Side-chain replacements in a nanobody against a Rhizoctonia solani lectin domain

The target was a CCL2-like lectin domain-containing protein from the fungus Rhizoctonia solani. The site was a patch of strands and adjoining loops, where tyrosines and valines lay among charged side chains.

Target sequence: MPELYPSNGTYIIYNRVLSPNGKQLAMTFNGNGQSITATPLNAQDTKQQWVVQRYGPGRTGGSVYEIKPVENRNLEAGGSNNGTIVTIPVGSYVFSIYQHDTGYLIKNGDRRYPWALSPAAGGSSVIASSDSADEKQRWWFQPV

Starting nanobody (VHH): EVQLVESGGGLVQAGGSLRLSCVASGIDIEDSRNAWYRQPPGNERDWVATIKTDKTIYADSVKGRFTVSRDNAKNTLYLQMNSLEPEDTATYYCWDLDHEIWGQGTLVTVSS

Predicted starting complex, target first:
């Protein structure tokens, strides 16, 4: 069984839903202040690699995480005014990550707004959305 | 040896206030990254607040009501809880990220 809560580590994080041409869509770092986007998975692309660190004891429910791009660990994933997920200087955000139904959810710290693609297409921004059963709100975590 | 000890819990009526303490020994609280969690009866532990460097991030359910502070001279982390609601009833734990340890917890009961 996959872990209910991910261990600390470095991951490629990709959406449950494929692009229209059948490609896995991985979270991609684009630089300070920029949106996290979904691009076709390329295991050699360090822009698609994320350090996931727990701010809580391992294997305890309700733990929160920070998510940092491998290419610049002085940055972290965070929210923005227009609902996109961006990378910004560390210190402002934590997220809940847990396994549910067909994949992992990534949500704000108190589990109200899952990360999603809308649409599941190359170049789409990752957004915070309303909670639903939509598979575009489900992610897989592949250890690097 | 590194220890965290929570105290200050008790019975309080809705609308009331409590201040919880987390006393650290074996580390300097000023240099630590910490969190407060709570475990309601019969439920999993829920995140309350995370203290990164000098910024504190709160769960939406407690924003504006709960405040974290430090007293470096006493090596103590505080959780000031105001406008308490029955849903805040839980055992409260402080946690240190850098040493991966819990305190023993302190029970807060909020009655109607």
């Amino acid at each position: 069984m996959p872990e209910l809560y991910p261990s600390n580590g470095t991951y490629i994080i990709y959406n449950r839903v494929l692009s229209p041409n059948g490609k896995q869509l991985a979270m991609t770092f684009n630089g300070n202040g920029q949106s996290i986007t979904a691009t076709p998975l390329n295991a050699q692309d360090t822009k698609q690699q994320w350090v996931v660190q727990r701010y809580g004891p391992g294997r305890t429910g309700g733990s929160v995480y920070e998510i940092k791009p491998v290419e610049n660990r002085n940055l972290e994933a965070g929210g923005s005014n227009n609902g996109t997920i961006v990378t910004i200087p560390v210190g402002s955000y934590v997220f809940s990550i847990y396994q549910h139904d067909t994949g992992y959810l990534i949500k704000n710290g108190d589990r109200r707004y899952p990360w999603a693609l809308s649409p599941a297409a190359g170049g789409s921004s990752v957004i915070a959305s309303s909670d639903s059963a939509d598979e575009k709100q489900r992610w897989w975590f592949q250890p690097v | 040896e590194v220890q965290l000890v929570e105290s200050g819990g008790g019975l309080v009526q809705a609308g009331g206030s409590l201040r919880l303490s987390c006393v650290a020994s074996g580390i300097d609280i000023e240099d630590s990254r910490n969190a407060w969690y709570r475990q309601p009866p019969g439920n999993e532990r829920d995140w309350v607040a995370t203290i990164k460097t000098d910024k504190t991030i709160y769960a939406d359910s407690v924003k504006g009501r709960f405040t974290v502070s430090r007293d470096n001279a006493k090596n103590t982390l505080y959780l000031q809880m105001n406008s308490l609601e029955p849903e805040d009833t839980a055992t409260y734990y402080c946690w240190d990220l850098d040493h991966e340890i819990w305190g023993q917890g302190t029970l807060v009961t909020v009655s109607s």

All structures and outcomes here were computed, and none was tested experimentally. Numbering runs sequentially along each chain rather than following an antibody scheme.

In the starting model, binder R33, T50, K52, W95 and L97 surrounded target Y55, while binder W47, T50 and I57 covered target V94. Each variant was built on and compared with the best design so far, called the baseline.

Predicted binding was weaker after A to M at position 35 in CDR1 and I to L at position 57 in CDR2. Binder A35 had grazed target Y55, and I57 had rested on target S92, Y93 and V94. The variant could not be placed reliably, so the cause remained unclear, and the baseline stood.

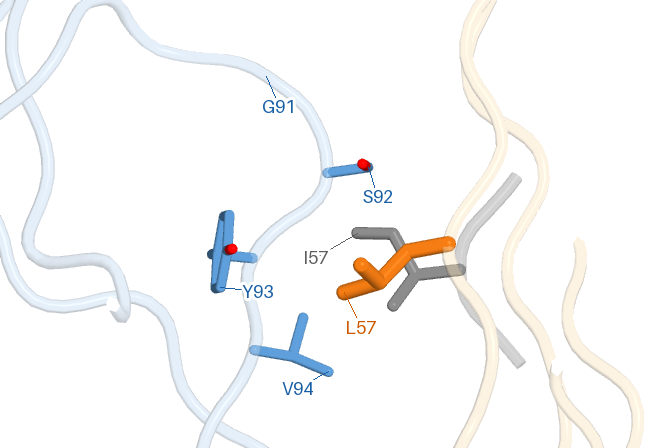
I to L at position 57 beside target S92, Y93 and V94, with the old side chain gray, the new orange and the target blue. Each close-up shows one of several predicted models, with close polar atoms joined by dashes; the text counts only contacts that most of the models share.

For D to K at position 98 in CDR3, the prediction was improved binding, and K98 was kept. Neither residue touched the target steadily. Binder R33 gained a hydrogen bond to target Y55 and binder W95 left target P57, so any benefit was probably indirect.

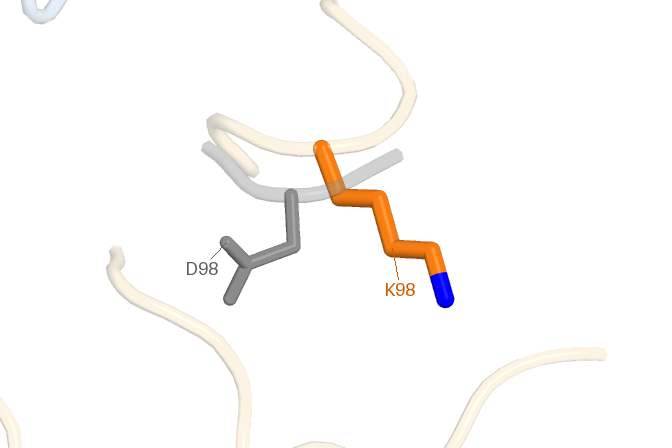
D to K at position 98, with no target residue close enough to draw.

The variant with K to L at position 52 in CDR2 was predicted to lower affinity and was dropped. Leucine still touched target Y55 and G91, but lacked lysine's salt bridges to target E66 and E76 and its hydrogen bond to the Y93 backbone. This acidic spot apparently favored a charged tip over hydrocarbon alone.

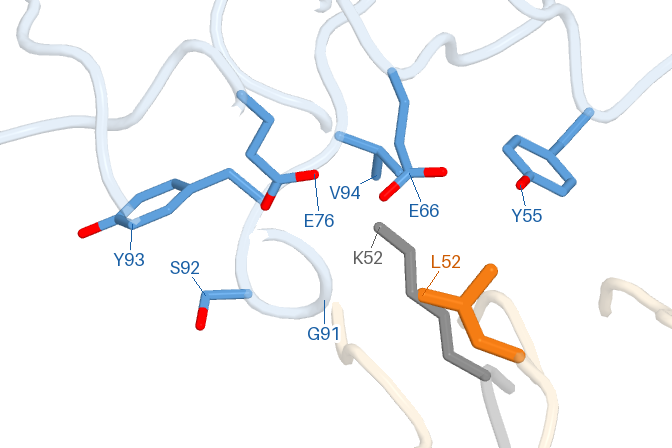
K to L at position 52 among target Y55, E66, E76 and Y93.

According to the model, K to R at position 55 and I to V at position 57 in CDR2, with H to T at position 99 in CDR3, likely enhanced binding. All were kept. Arginine retained a hydrogen bond to target S92 and reached G91, valine touched only S92, and position 99 had no steady partner. Binder E100 also gained a salt bridge to target R54, but no single replacement could be credited.

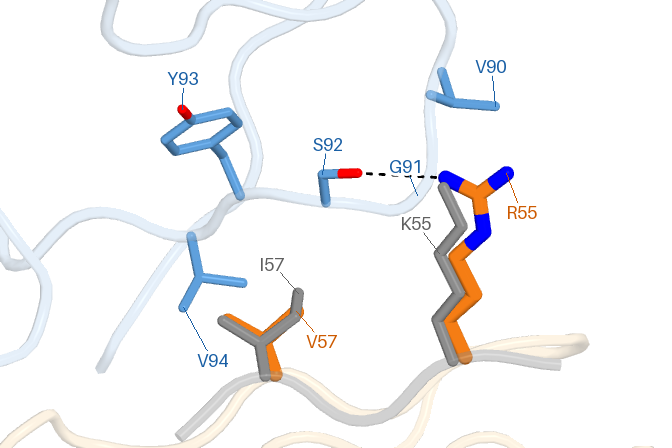
K to R at position 55 and I to V at position 57 along target V90 to V94.

Modelled binding was far weaker after R to M at position 33 in CDR1 and L to D at position 97 in CDR3, so both were discarded. Methionine stayed against target Y55 but lost arginine's hydrogen bond to it and salt bridge to target E66. Aspartate gave up leucine's contacts with target Q53 and Y55. Either loss could have mattered.

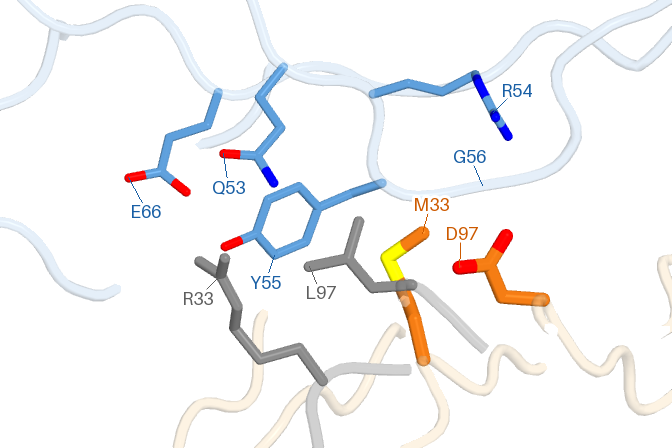
R to M at position 33 and L to D at position 97 near target Q53, Y55 and E66.

For D to E at position 54 in CDR2 with L to D at position 97, the prediction was greatly weakened binding, and the baseline held. No dependable complex emerged. Binder D54 had made no steady contact, which cast more suspicion on position 97.

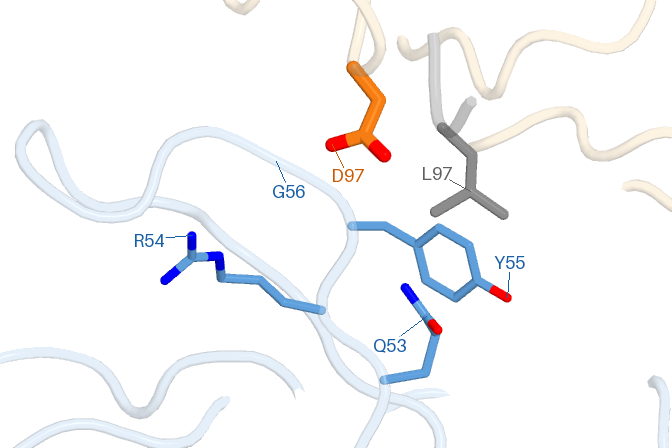
L to D at position 97 near target Q53 and Y55.

L to D at position 97 alone was predicted to lower affinity sharply and was rejected. Aspartate touched target Y55 and hydrogen-bonded to the G56 backbone, but left Q53, while binder Y37 lost its hold on target Y55 and G56. Burying a charge means stripping away water, a cost that the new hydrogen bond probably did not repay.

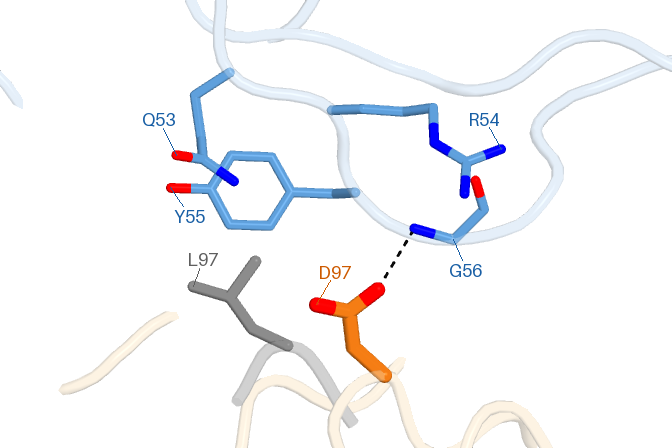
L to D at position 97 beside target Q53 to G56.

The model indicated that T to I at position 50 in CDR2 with E to A at position 100 in CDR3 likely enhanced binding, making this the baseline. Isoleucine, branched like threonine but wholly nonpolar, kept target Y55 and V94 and also reached V64. That fuller hydrophobic contact may have outweighed the salt bridge to target R54 lost with E100.

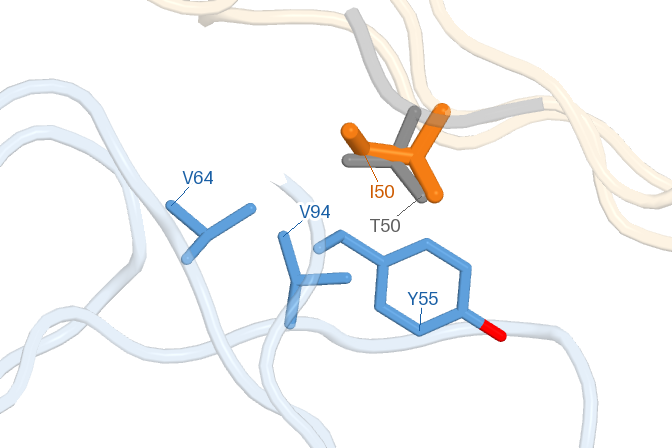
T to I at position 50 against target Y55, V64 and V94.

Computed binding was far weaker after R to I at position 33, I to V at position 50 and R to K at position 55, and none was kept. Isoleucine could not supply the polar bonds of binder R33 to target Y55 and E66, and valine offered less bulk. Without a trustworthy structure, these explanations remained guesses.

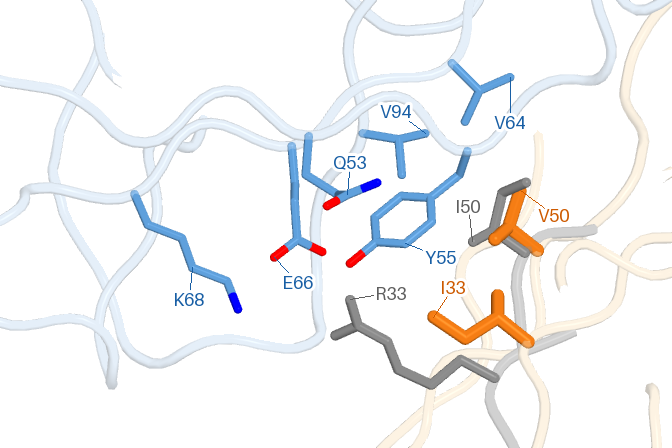
R to I at position 33 and I to V at position 50 near target Y55, V64, E66 and V94.

For A to E at position 100, the prediction was improved binding, and glutamate returned to the baseline. Its salt bridge to target R54 re-formed, although contacts shifted elsewhere too. The design now differed only by I50 from the last baseline carrying T50, which isolated isoleucine as a predicted gain.

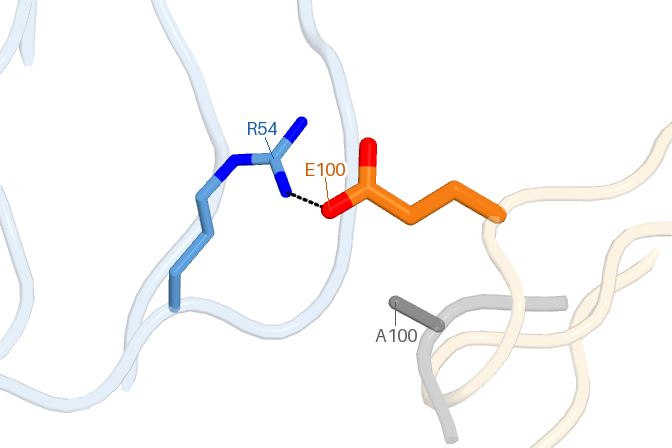
A to E at position 100 beside target R54.

The variant with E to P at position 100 was expected to lower affinity and was set aside. The link to target R54 vanished, and binder E44 and D46 left target R59. Proline's rigid backbone may have mattered as much as the missing charge.

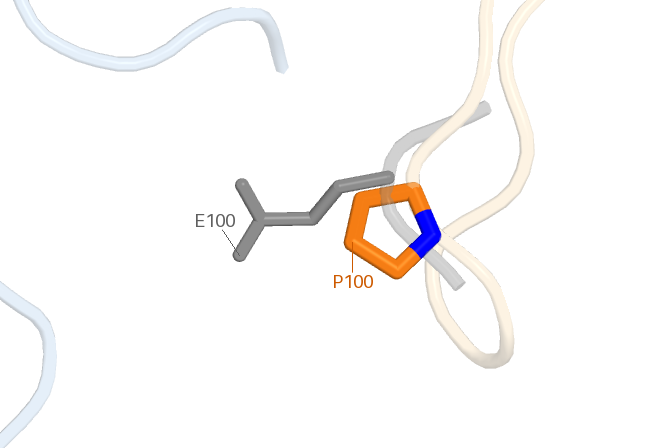
E to P at position 100, with the old binder overlaid on the new pose and no target residue near enough to draw.

By the model's account, R to K at position 55 with V to G at position 57 likely diminished binding greatly, leaving the baseline unchanged. Lysine kept target G91 but lost the hydrogen bond to S92. Valine had lain against target S92 and Y93, whereas glycine, lacking a side chain, only brushed S92 and probably left that loop uncovered.

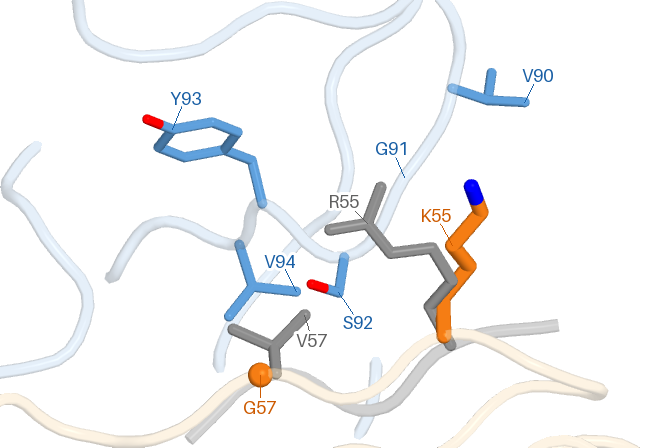
R to K at position 55 and V to G at position 57 along target V90 to V94.

Predicted binding was far weaker after I to T at position 50, R to N at position 55 and E to D at position 100, and all were dropped. Threonine lost target V64, asparagine scarcely reached target G91 and S92, and aspartate made no bridge to target R54. Every side chain had shortened, and their effects could not be separated.

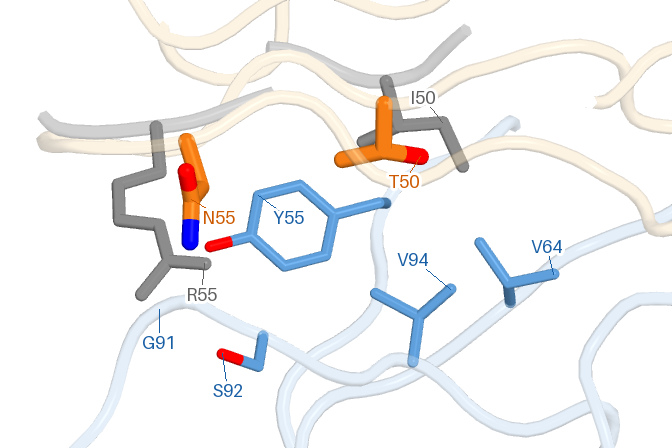
I to T at position 50 and R to N at position 55 near target V64, G91 and S92.

For R to K at position 55 with E to D at position 100, the prediction was improved binding, and both were kept. Local contacts did not explain this, since the bonds to target S92 and R54 were lost. Perhaps in compensation, binder R33 regained its salt bridge to target E66, and binder Y37 its hydrogen bond to the target Y55 backbone. In hindsight, G57 was the likelier liability when paired with K55.

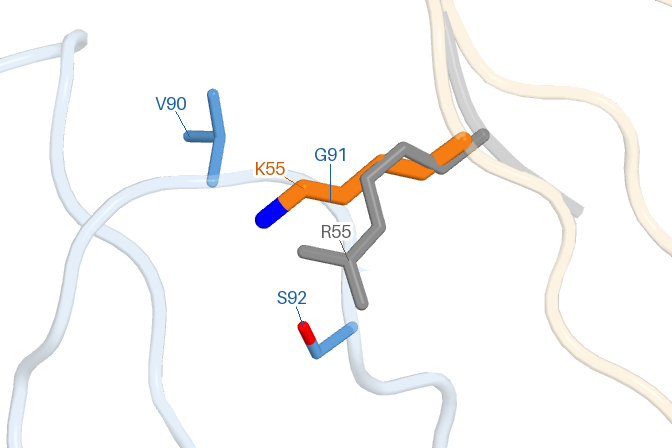
R to K at position 55 beside target V90, G91 and S92.

The variant with R to Q at position 33 and K to L at position 52 was predicted to lower affinity sharply and was discarded. Glutamine found no steady partner, leucine touched only target Y55, and the nanobody shifted. Removing both positive charges facing target E66 and E76 probably released an anchor.

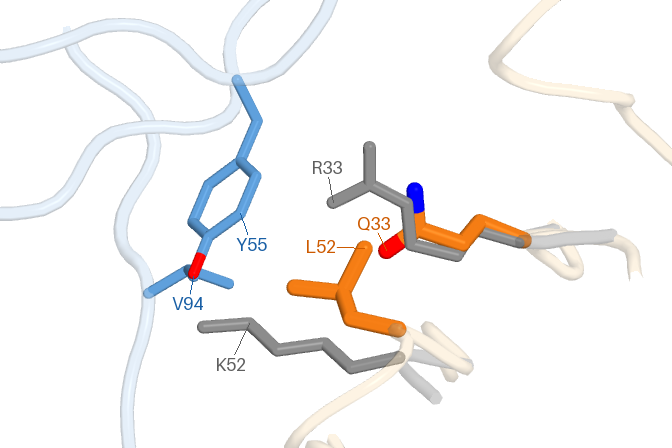
R to Q at position 33 and K to L at position 52 near target Y55 and V94, with the old binder overlaid on the new pose.

The model suggested that R to P at position 33, I to T at position 50 and V to K at position 57 likely diminished binding greatly, so the baseline stayed. No reliable arrangement was found to explain why, though the replaced residues had contacted target Y55, E66, V64 and the stretch from S92 to V94.

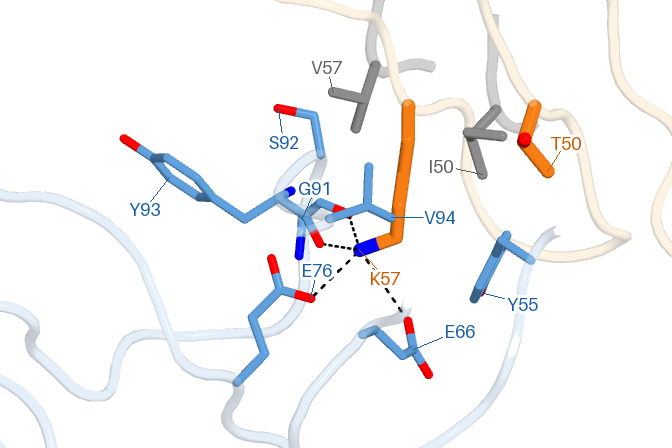
I to T at position 50 and V to K at position 57 near target Y55, S92, Y93 and V94.

Modelled binding was far weaker after V to Y at position 57, and valine was retained. Tyrosine still met target S92, Y93 and V94 and added a hydrogen bond to the S92 backbone. However, binder D46 and W47 lost their bonds to target R111 and G62, suggesting that the large ring disturbed how the framework sat.

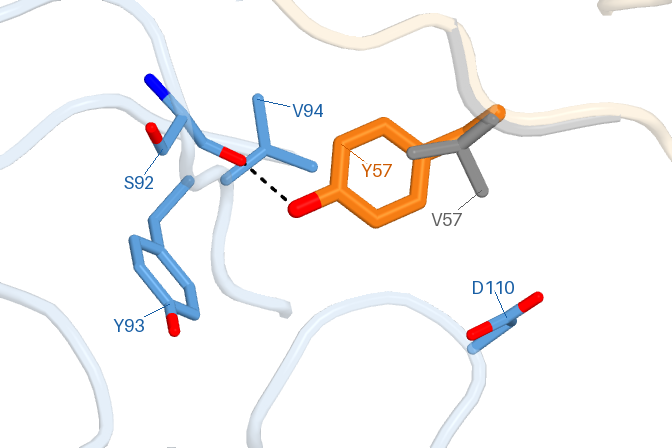
V to Y at position 57 near target S92, Y93 and V94, with the old binder overlaid on the new pose.

The best design carried I50, V57, K98, T99 and D100. It had a confidently modelled interface and was predicted to bind far better than the start.

Final sequence: EVQLVESGGGLVQAGGSLRLSCVASGIDIEDSRNAWYRQPPGNERDWVAIIKTDKTVYADSVKGRFTVSRDNAKNTLYLQMNSLEPEDTATYYCWDLKTDIWGQGTLVTVSS

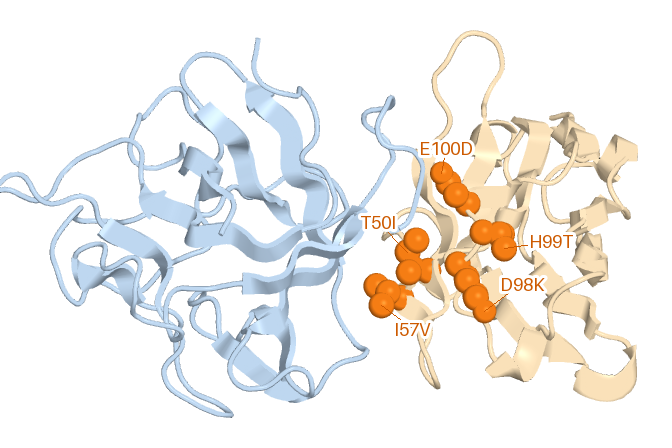
The final complex, with the target pale blue, the binder pale orange and side chains differing from the start as orange spheres.

Overall, the predictions favored nonpolar binder side chains around target Y55, V64 and V94: isoleucine at 50, leucine at 97 and a compact, branched valine at 57, supported by the unvaried Y37, W47, W95 and W102. They also favored positive charge facing target E66 and E76, from binder K52 and probably R33, which was never replaced alone. Binder positions 55 and 100 depended on context, with lysine and aspartate the preferred pair. The predictions argued against leucine at 52, aspartate at 97, proline at 100, and tyrosine or probably glycine at 57.